# A minibinder against a tryptophan loop of uroporphyrin-III C-methyltransferase

A tryptophan in an arginine-rich loop is the landmark of this site on uroporphyrin-III C-methyltransferase, here the target of a 78-residue minibinder. All structures and binding effects below, however plausible, are computed rather than measured.

Target sequence: MADQRTLRIDCKRAYDPPCAEDGYRLLVDRLWPRGIRKAEMKLDEWDRDLAPSDALRRWFNHDTEKWQTFYQNYQEELRHSLCHGRIRALLGHAENPGLTLLYAAHDSAHNNAVVLREFLLQQLAESYRPD

Starting binder: SIEKKIREALEDRFEKLIKLIIKRGKKKYKDEKKFKELYDKLEEINTEFAYNALSKAPTAISNMISIVNKMEYILSQL

The two are predicted to dock like this:
């Protein structure tokens, strides 16, 4: 069967109720979302190293006028820090059981999870060979 | 288990403290800048608490206690 392209990477607010269709639930914020206990989060992993640098996060401060610069700078941070092995592991979760990137921001279109999702999809499309 | 009940009690106390501190901070600080400084500090403390609550390290519970004590002190200053 040639269905190797059934990858799922979704972005979801940490404040939205967990559901079985979420698959692998990965928190990609540096700060823990206020008001959510660990048991309520139903988290598979919290990887703060995937989040934007603290300086970039503070500079962006949810300002949509800064979105394009934030997008480019965070992509560069990911390119610098994220090794091929880690990318492969994340894409593995995206294949089975599916990957849900959790974030706390109110803006569903202009946040770090959106950038990370697009980064991972770009890595897949570029068909990189590590040798 | 007794350890699980201790962790749950610390989480309950922390949740009560953060709500009280925010409530009193809003009342005390008419200057939105000072309240924002308090709120940002609480976000860092909340993140530190959550990290320890998720941790299986032998120091996690003692760290959670230390953080709750820090929150008690902050509340006492408001």
């Amino acid at each position: 069967m040639a269905d190797q392209r059934t990858l799922r990477i979704d972005c979801k607010r940490a404040y939205d109720p967990p559901c079985a269709e979420d698959g692998y639930r990965l928190l990609v914020d540096r700060l823990w979302p206020r008001g959510i206990r660990k048991a309520e989060m139903k988290l598979d992993e919290w990887d703060r190293d995937l989040a934007p640098s603290d300086a970039l996060r503070r500079w962006f401060n949810h300002d949509t006028e800064k979105w394009q610069t934030f997008y480019q700078n965070y992509q560069e941070e990911l390119r610098h820090s994220l090794c091929h092995g880690r990318i492969r592991a994340l894409l593995g979760h995206a294949e089975n059981p599916g990957l849900t990137l959790l974030y706390a921001a109110h803006d569903s279109a202009h946040n770090n999870a959106v950038v990370l999702r697009e980064f991972l999809l770009q890595q897949l499309a570029e068909s990189y060979r590590p040798d | 288990s007794i350890e699980k009940k201790i962790r749950e009690a610390l989480e309950d106390r922390f949740e009560k403290l953060i709500k009280l501190i925010i409530k009193r901070g809003k009342k005390k600080y008419k200057d939105e800048k000072k309240f924002k400084e308090l709120y940002d500090k609480l976000e860092e403390i909340n993140t530190e608490f959550a990290y320890n609550a998720l941790s299986k390290a032998p120091t996690a519970i003692s760290n959670m206690i230390s953080i709750v004590n820090k929150m008690e002190y902050i509340l006492s200053q408001l």

The tryptophan is target W32, and its loop also carries R30, L31, R34 and R37. Binder helix 2 lies across this loop and reaches target W46 on a nearby strand, while helix 1 meets target R34 and R37. Mutations always refer to the binder. Each variant is made from, and compared with, the best design so far, called the reference.

## Around target L31, W32 and R34

With E43Y in helix 2, the design is predicted to bind worse than the start. The original glutamate only grazes target L31, and the tyrosine variant has no reliable pose, so the contacts offer no explanation.

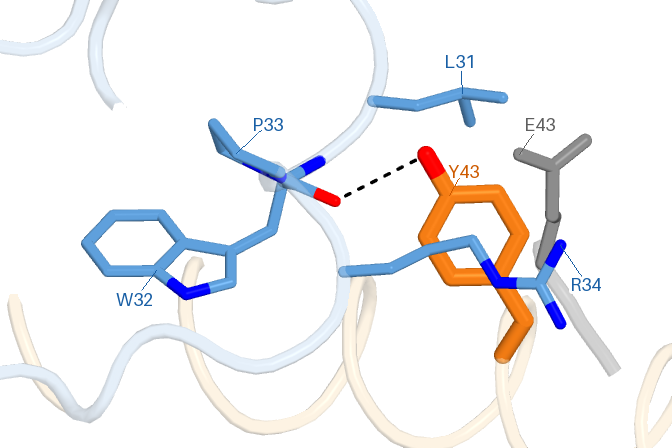
E43Y beside target L31, W32, P33 and R34, with the old side chain in gray, the new one in orange and target residues in blue. In every panel, a dashed line is a polar contact in that particular model; the description keeps to bonds found in a majority of the models.

T47V, a turn further along, weakens the modelled interaction. The threonine rests against target L31 and W46 and hydrogen-bonds to the backbone of target W32. Valine has a similar shape but no hydroxyl, which suggests that bond is lost, although the variant cannot be placed with confidence.

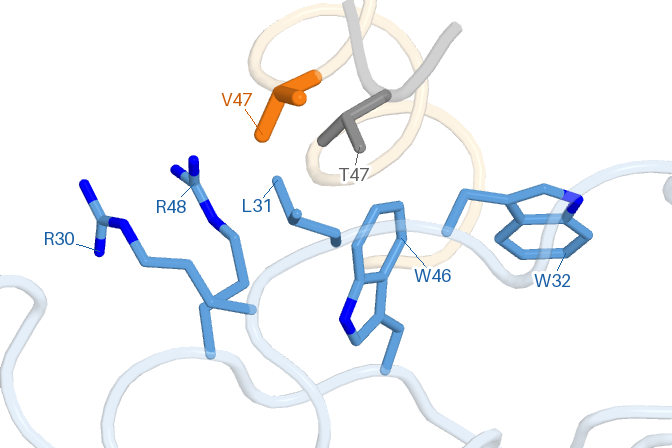
T47V among target R30, L31, W32, W46 and R48.

In helix 1, I22K is predicted to bind worse. The isoleucine lies against target R34, and a lysine would bring positive charge toward that arginine. Repulsion is a reasonable guess, with no dependable pose to check it against.

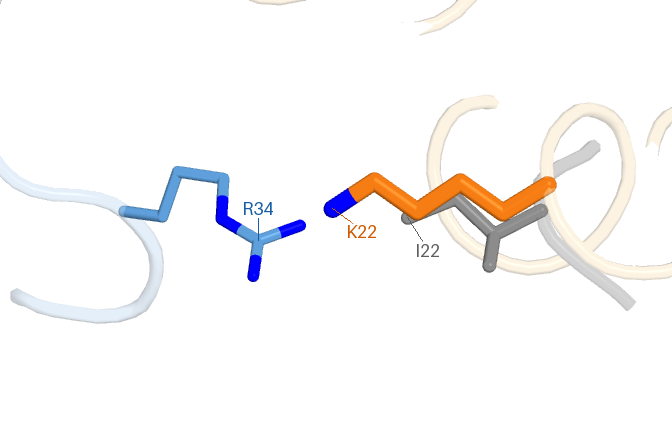
I22K next to target R34.

A50R makes the modelled interaction weaker. The alanine's methyl group, on helix 2, sits against target W32. A long, positive side chain may be unwelcome so near target R37 and K38, though the variant's placement is uncertain. The starting design remains the reference.

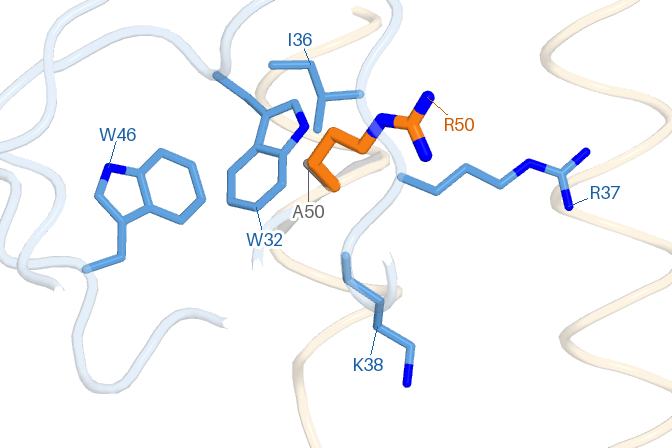
A50R, laid onto the earlier design's pose, with target W32, I36, R37, K38 and W46.

## Along helix 2, from target R34 to W46

E43D and Y51L are made together, and the modelled interaction gets stronger. Where the glutamate only brushes target L31, the shorter aspartate forms a salt bridge with target R34. The leucine keeps the tyrosine's contact with target W46 and adds target R48.

Nearby, binder Y39 settles against target R34, while binder E44 loses both its salt bridge to target R30 and its proximity to the like-charged target D54. Better charge pairing and better packing could both contribute, so neither mutation can take the credit alone. Both enter the reference.

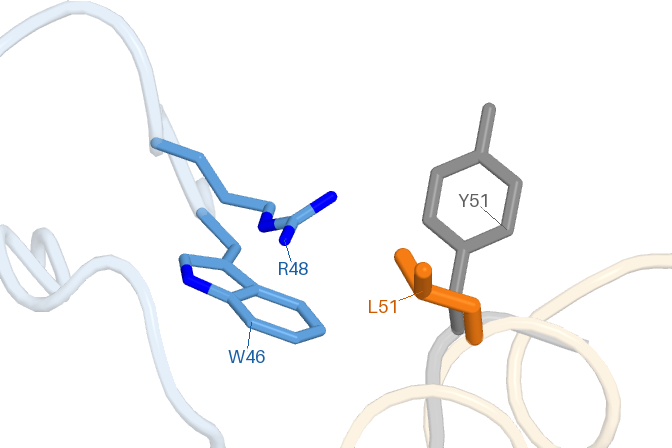
Y51L facing target W46 and R48.

The N46R variant is predicted to bind far worse and is set aside. The binder's asparagine hydrogen-bonds to the backbone of target W32 and leans on target R34. Arginine is probably too long to reproduce that bond and adds positive charge beside a basic loop, but no trustworthy pose confirms either idea.

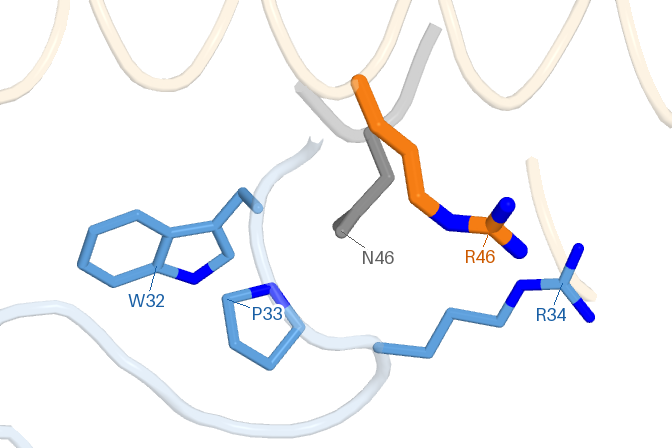
N46R alongside target W32, P33 and R34.

T47S leaves predicted binding about the same. Serine keeps the hydrogen bond to the target W32 backbone and the contact with target L31, but no longer reaches target W46. Binder N46 also slips off target R34, and binder E44 returns toward target R30 and D54. The threonine's methyl group therefore looks dispensable, though with nothing gained the reference keeps T47.

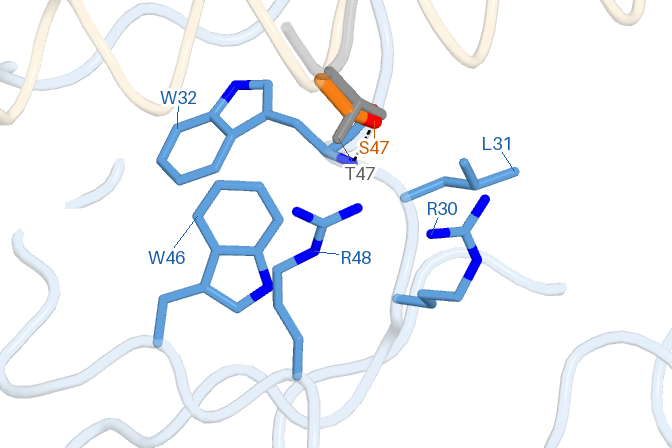
T47S with target R30, L31, W32, W46 and R48.

## Helix 1 and target R37

E15Q strengthens the modelled interaction and is carried forward. The glutamate's salt bridge with target R37 gives way to glutamine packing against target G35 and R37, and binder E11 gains a hydrogen bond to the backbone of target K38. Binder D12 already pairs with that arginine, so a neutral amide that fits along the loop may be worth more than another acid.

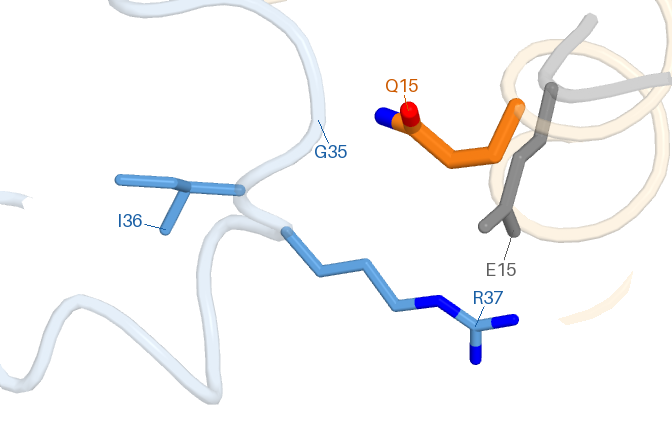
E15Q near target G35, I36 and R37.

## Helix 2 across the loop

On this updated reference, T47V is predicted to bind worse and is not kept. Valine retains the contacts with target L31 and W46 and adds target R48, but the hydrogen bond to the target W32 backbone disappears.

The surroundings shift too. Binder D40 pairs with target R58 and the backbone of binder Y39 bonds to target R34, while binder I18 and N46 lose their packing on that same R34. The new contacts apparently do not make up for the losses.

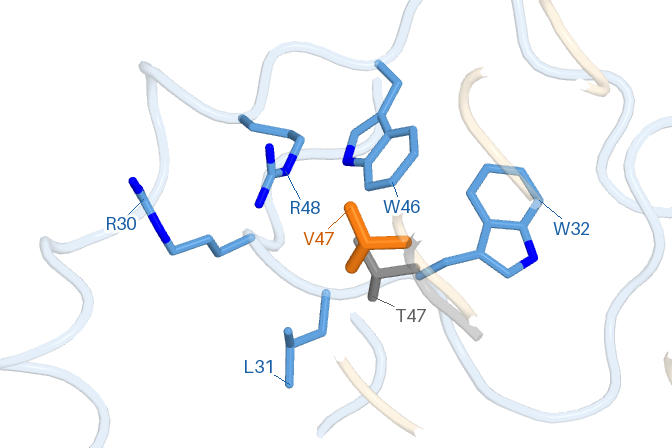
T47V surrounded by target R30, L31, W32, W46 and R48.

Y39L gives a stronger modelled interaction and joins the reference. The tyrosine both hydrogen-bonds to target R34 and lies against it, whereas leucine hardly reaches it, so the contacts do not explain the gain. Leucine's general preference for helices is one possible contributor.

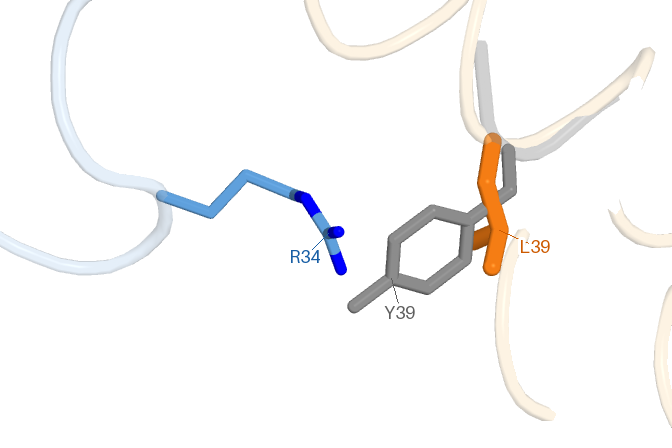
Y39L beside target R34.

When T47V is made with binder L39 in place, the modelled interaction gets far weaker, and threonine stays. Valine still touches target L31 and W46 but cannot bond to the target W32 backbone. Among other shifts, binder E44 loses its salt bridge with target R58, and binder K36 brings a like charge near that arginine. Set against the serine result, this points to the hydroxyl as the useful part of the threonine.

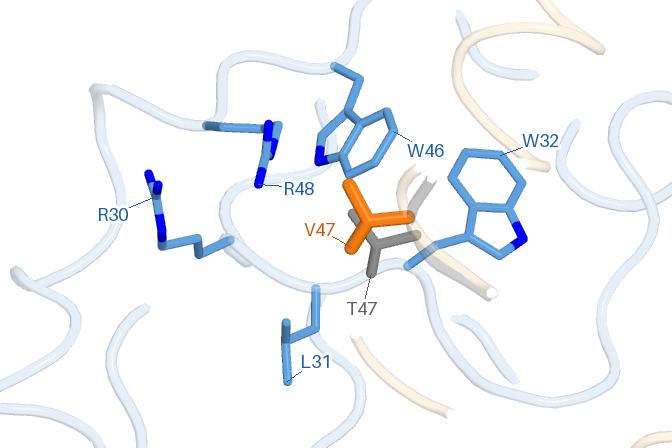
T47V shown with target L31, W32 and W46, plus R30 and R48.

Further along helix 2, A53E leaves the modelled interaction essentially unchanged. Alanine scarcely meets target K38, and glutamate rests against it without forming a salt bridge. Simply placing opposite charges near each other seems to offer little here, and the reference keeps A53.

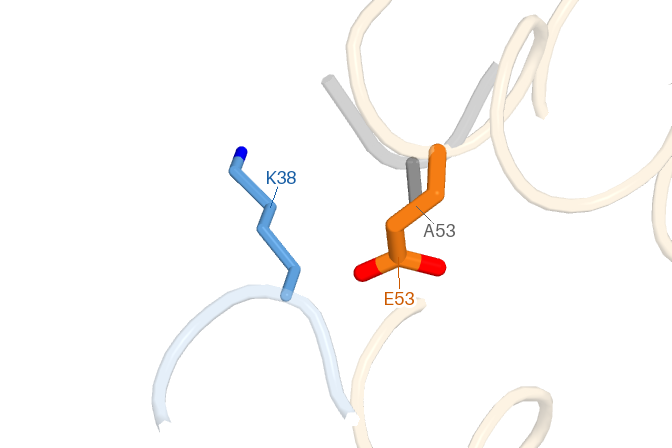
A53E next to target K38.

With D43L, the design is predicted to bind far worse, so the aspartate is retained. It nestles against target L31 and R34 and forms a salt bridge with the latter, whereas leucine keeps only the L31 contact. Binder I22 picks up packing on target R34 as binder N46 loses it. The likeliest cost is the missing charge pair, which a hydrocarbon side chain cannot replace.

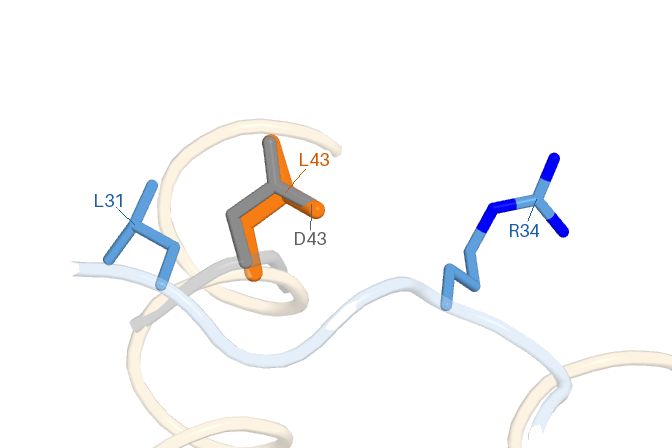
D43L with target L31 and R34.

The A50Y variant is predicted to bind better and becomes the reference. Alanine touches target W32 and W46. Tyrosine gives up the W46 contact but extends from target W32 to R37 and K38, and the backbone of binder A53 gains a hydrogen bond to that lysine. An uncharged aromatic ring can lie against both a tryptophan and long basic side chains, which may be why it succeeds where arginine does not.

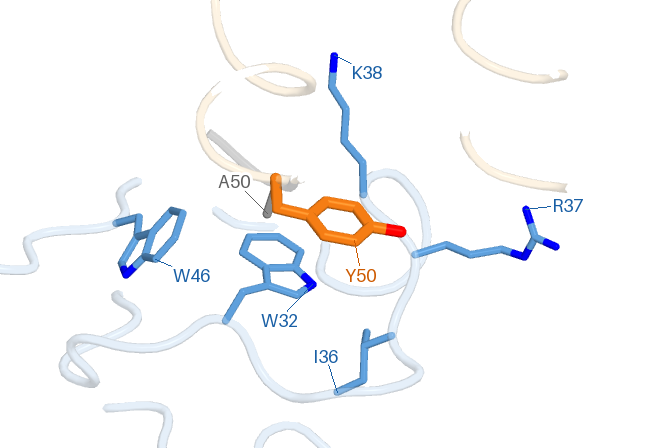
A50Y among target W32, I36, R37, K38 and W46.

T47H greatly weakens the modelled interaction and is dropped. Histidine contacts target L31, W46 and R48, and hydrogen-bonds to target R48 and the target R30 backbone, but the bond to the target W32 backbone is gone. As with valine, new contacts seem a poor substitute for that particular bond, and the bulkier ring may also fit less well.

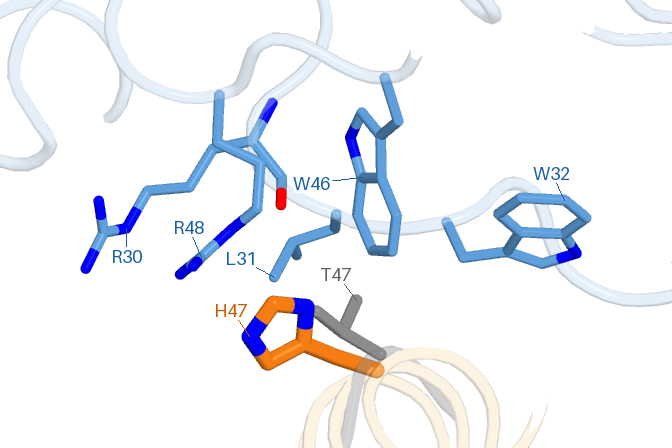
T47H amid target R30, L31, W32, W46 and R48.

## Helix 1 and target K38

E11Y is predicted to bind far worse, leaving the reference as it is. The glutamate runs along target R37 and accepts a hydrogen bond from the backbone of target K38, while tyrosine only skims those residues. A flexible acid probably suits this positive patch in a way that a stiff ring cannot.

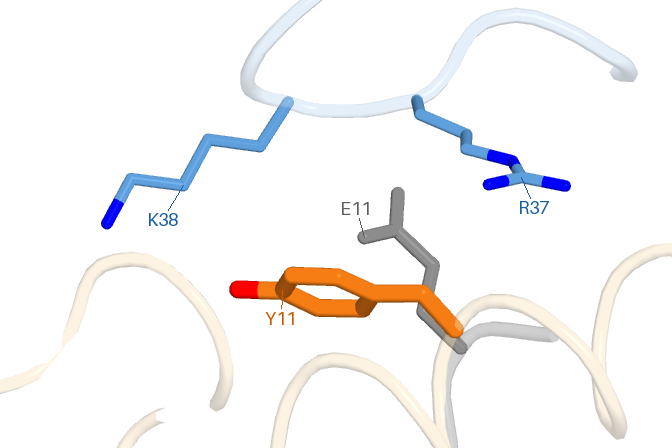
E11Y near target R37 and K38.

## The whole interface

The best design overall carries E15Q, Y39L, E43D, A50Y and Y51L. It is predicted to bind far better than the start, and its interface is modelled with confidence.

Final binder: SIEKKIREALEDRFQKLIKLIIKRGKKKYKDEKKFKELLDKLDEINTEFYLNALSKAPTAISNMISIVNKMEYILSQL

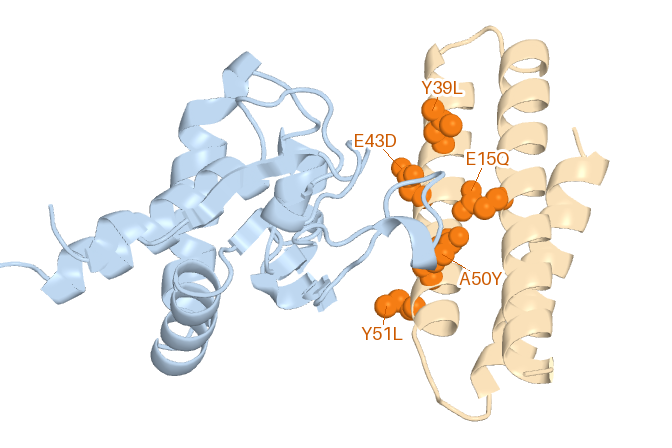
The final complex, with the target in pale blue, the binder in pale orange and the side chains that differ from the start as orange spheres.

The predictions favor a binder that meets the backbone of target W32 with short polar side chains: asparagine at position 46, and threonine or serine at 47. Around these they favor uncharged packing, with binder Y50 and L54 on target W32 and K38, and binder L51 on target W46 and R48, although Y51L is never tested alone. At position 39, leucine is preferred to tyrosine for reasons that remain unclear.

Acids are favored where they have a well-placed partner, notably binder D43 with target R34 and binder E11 with the target K38 backbone. The final model also pairs binder D12 with target R37 and binder E44 with target R57 and R58, though neither position is varied. More negative charge is not automatically better, since glutamine outranks glutamate at 15 and glutamate adds nothing at 53.

The predictions argue against lysine at binder position 22, arginine at 46 or 50, and bulky or hydrophobic replacements for the acids at 11 and 43. Most consistently, they disfavor giving up the hydroxyl at 47, even in exchange for more packing.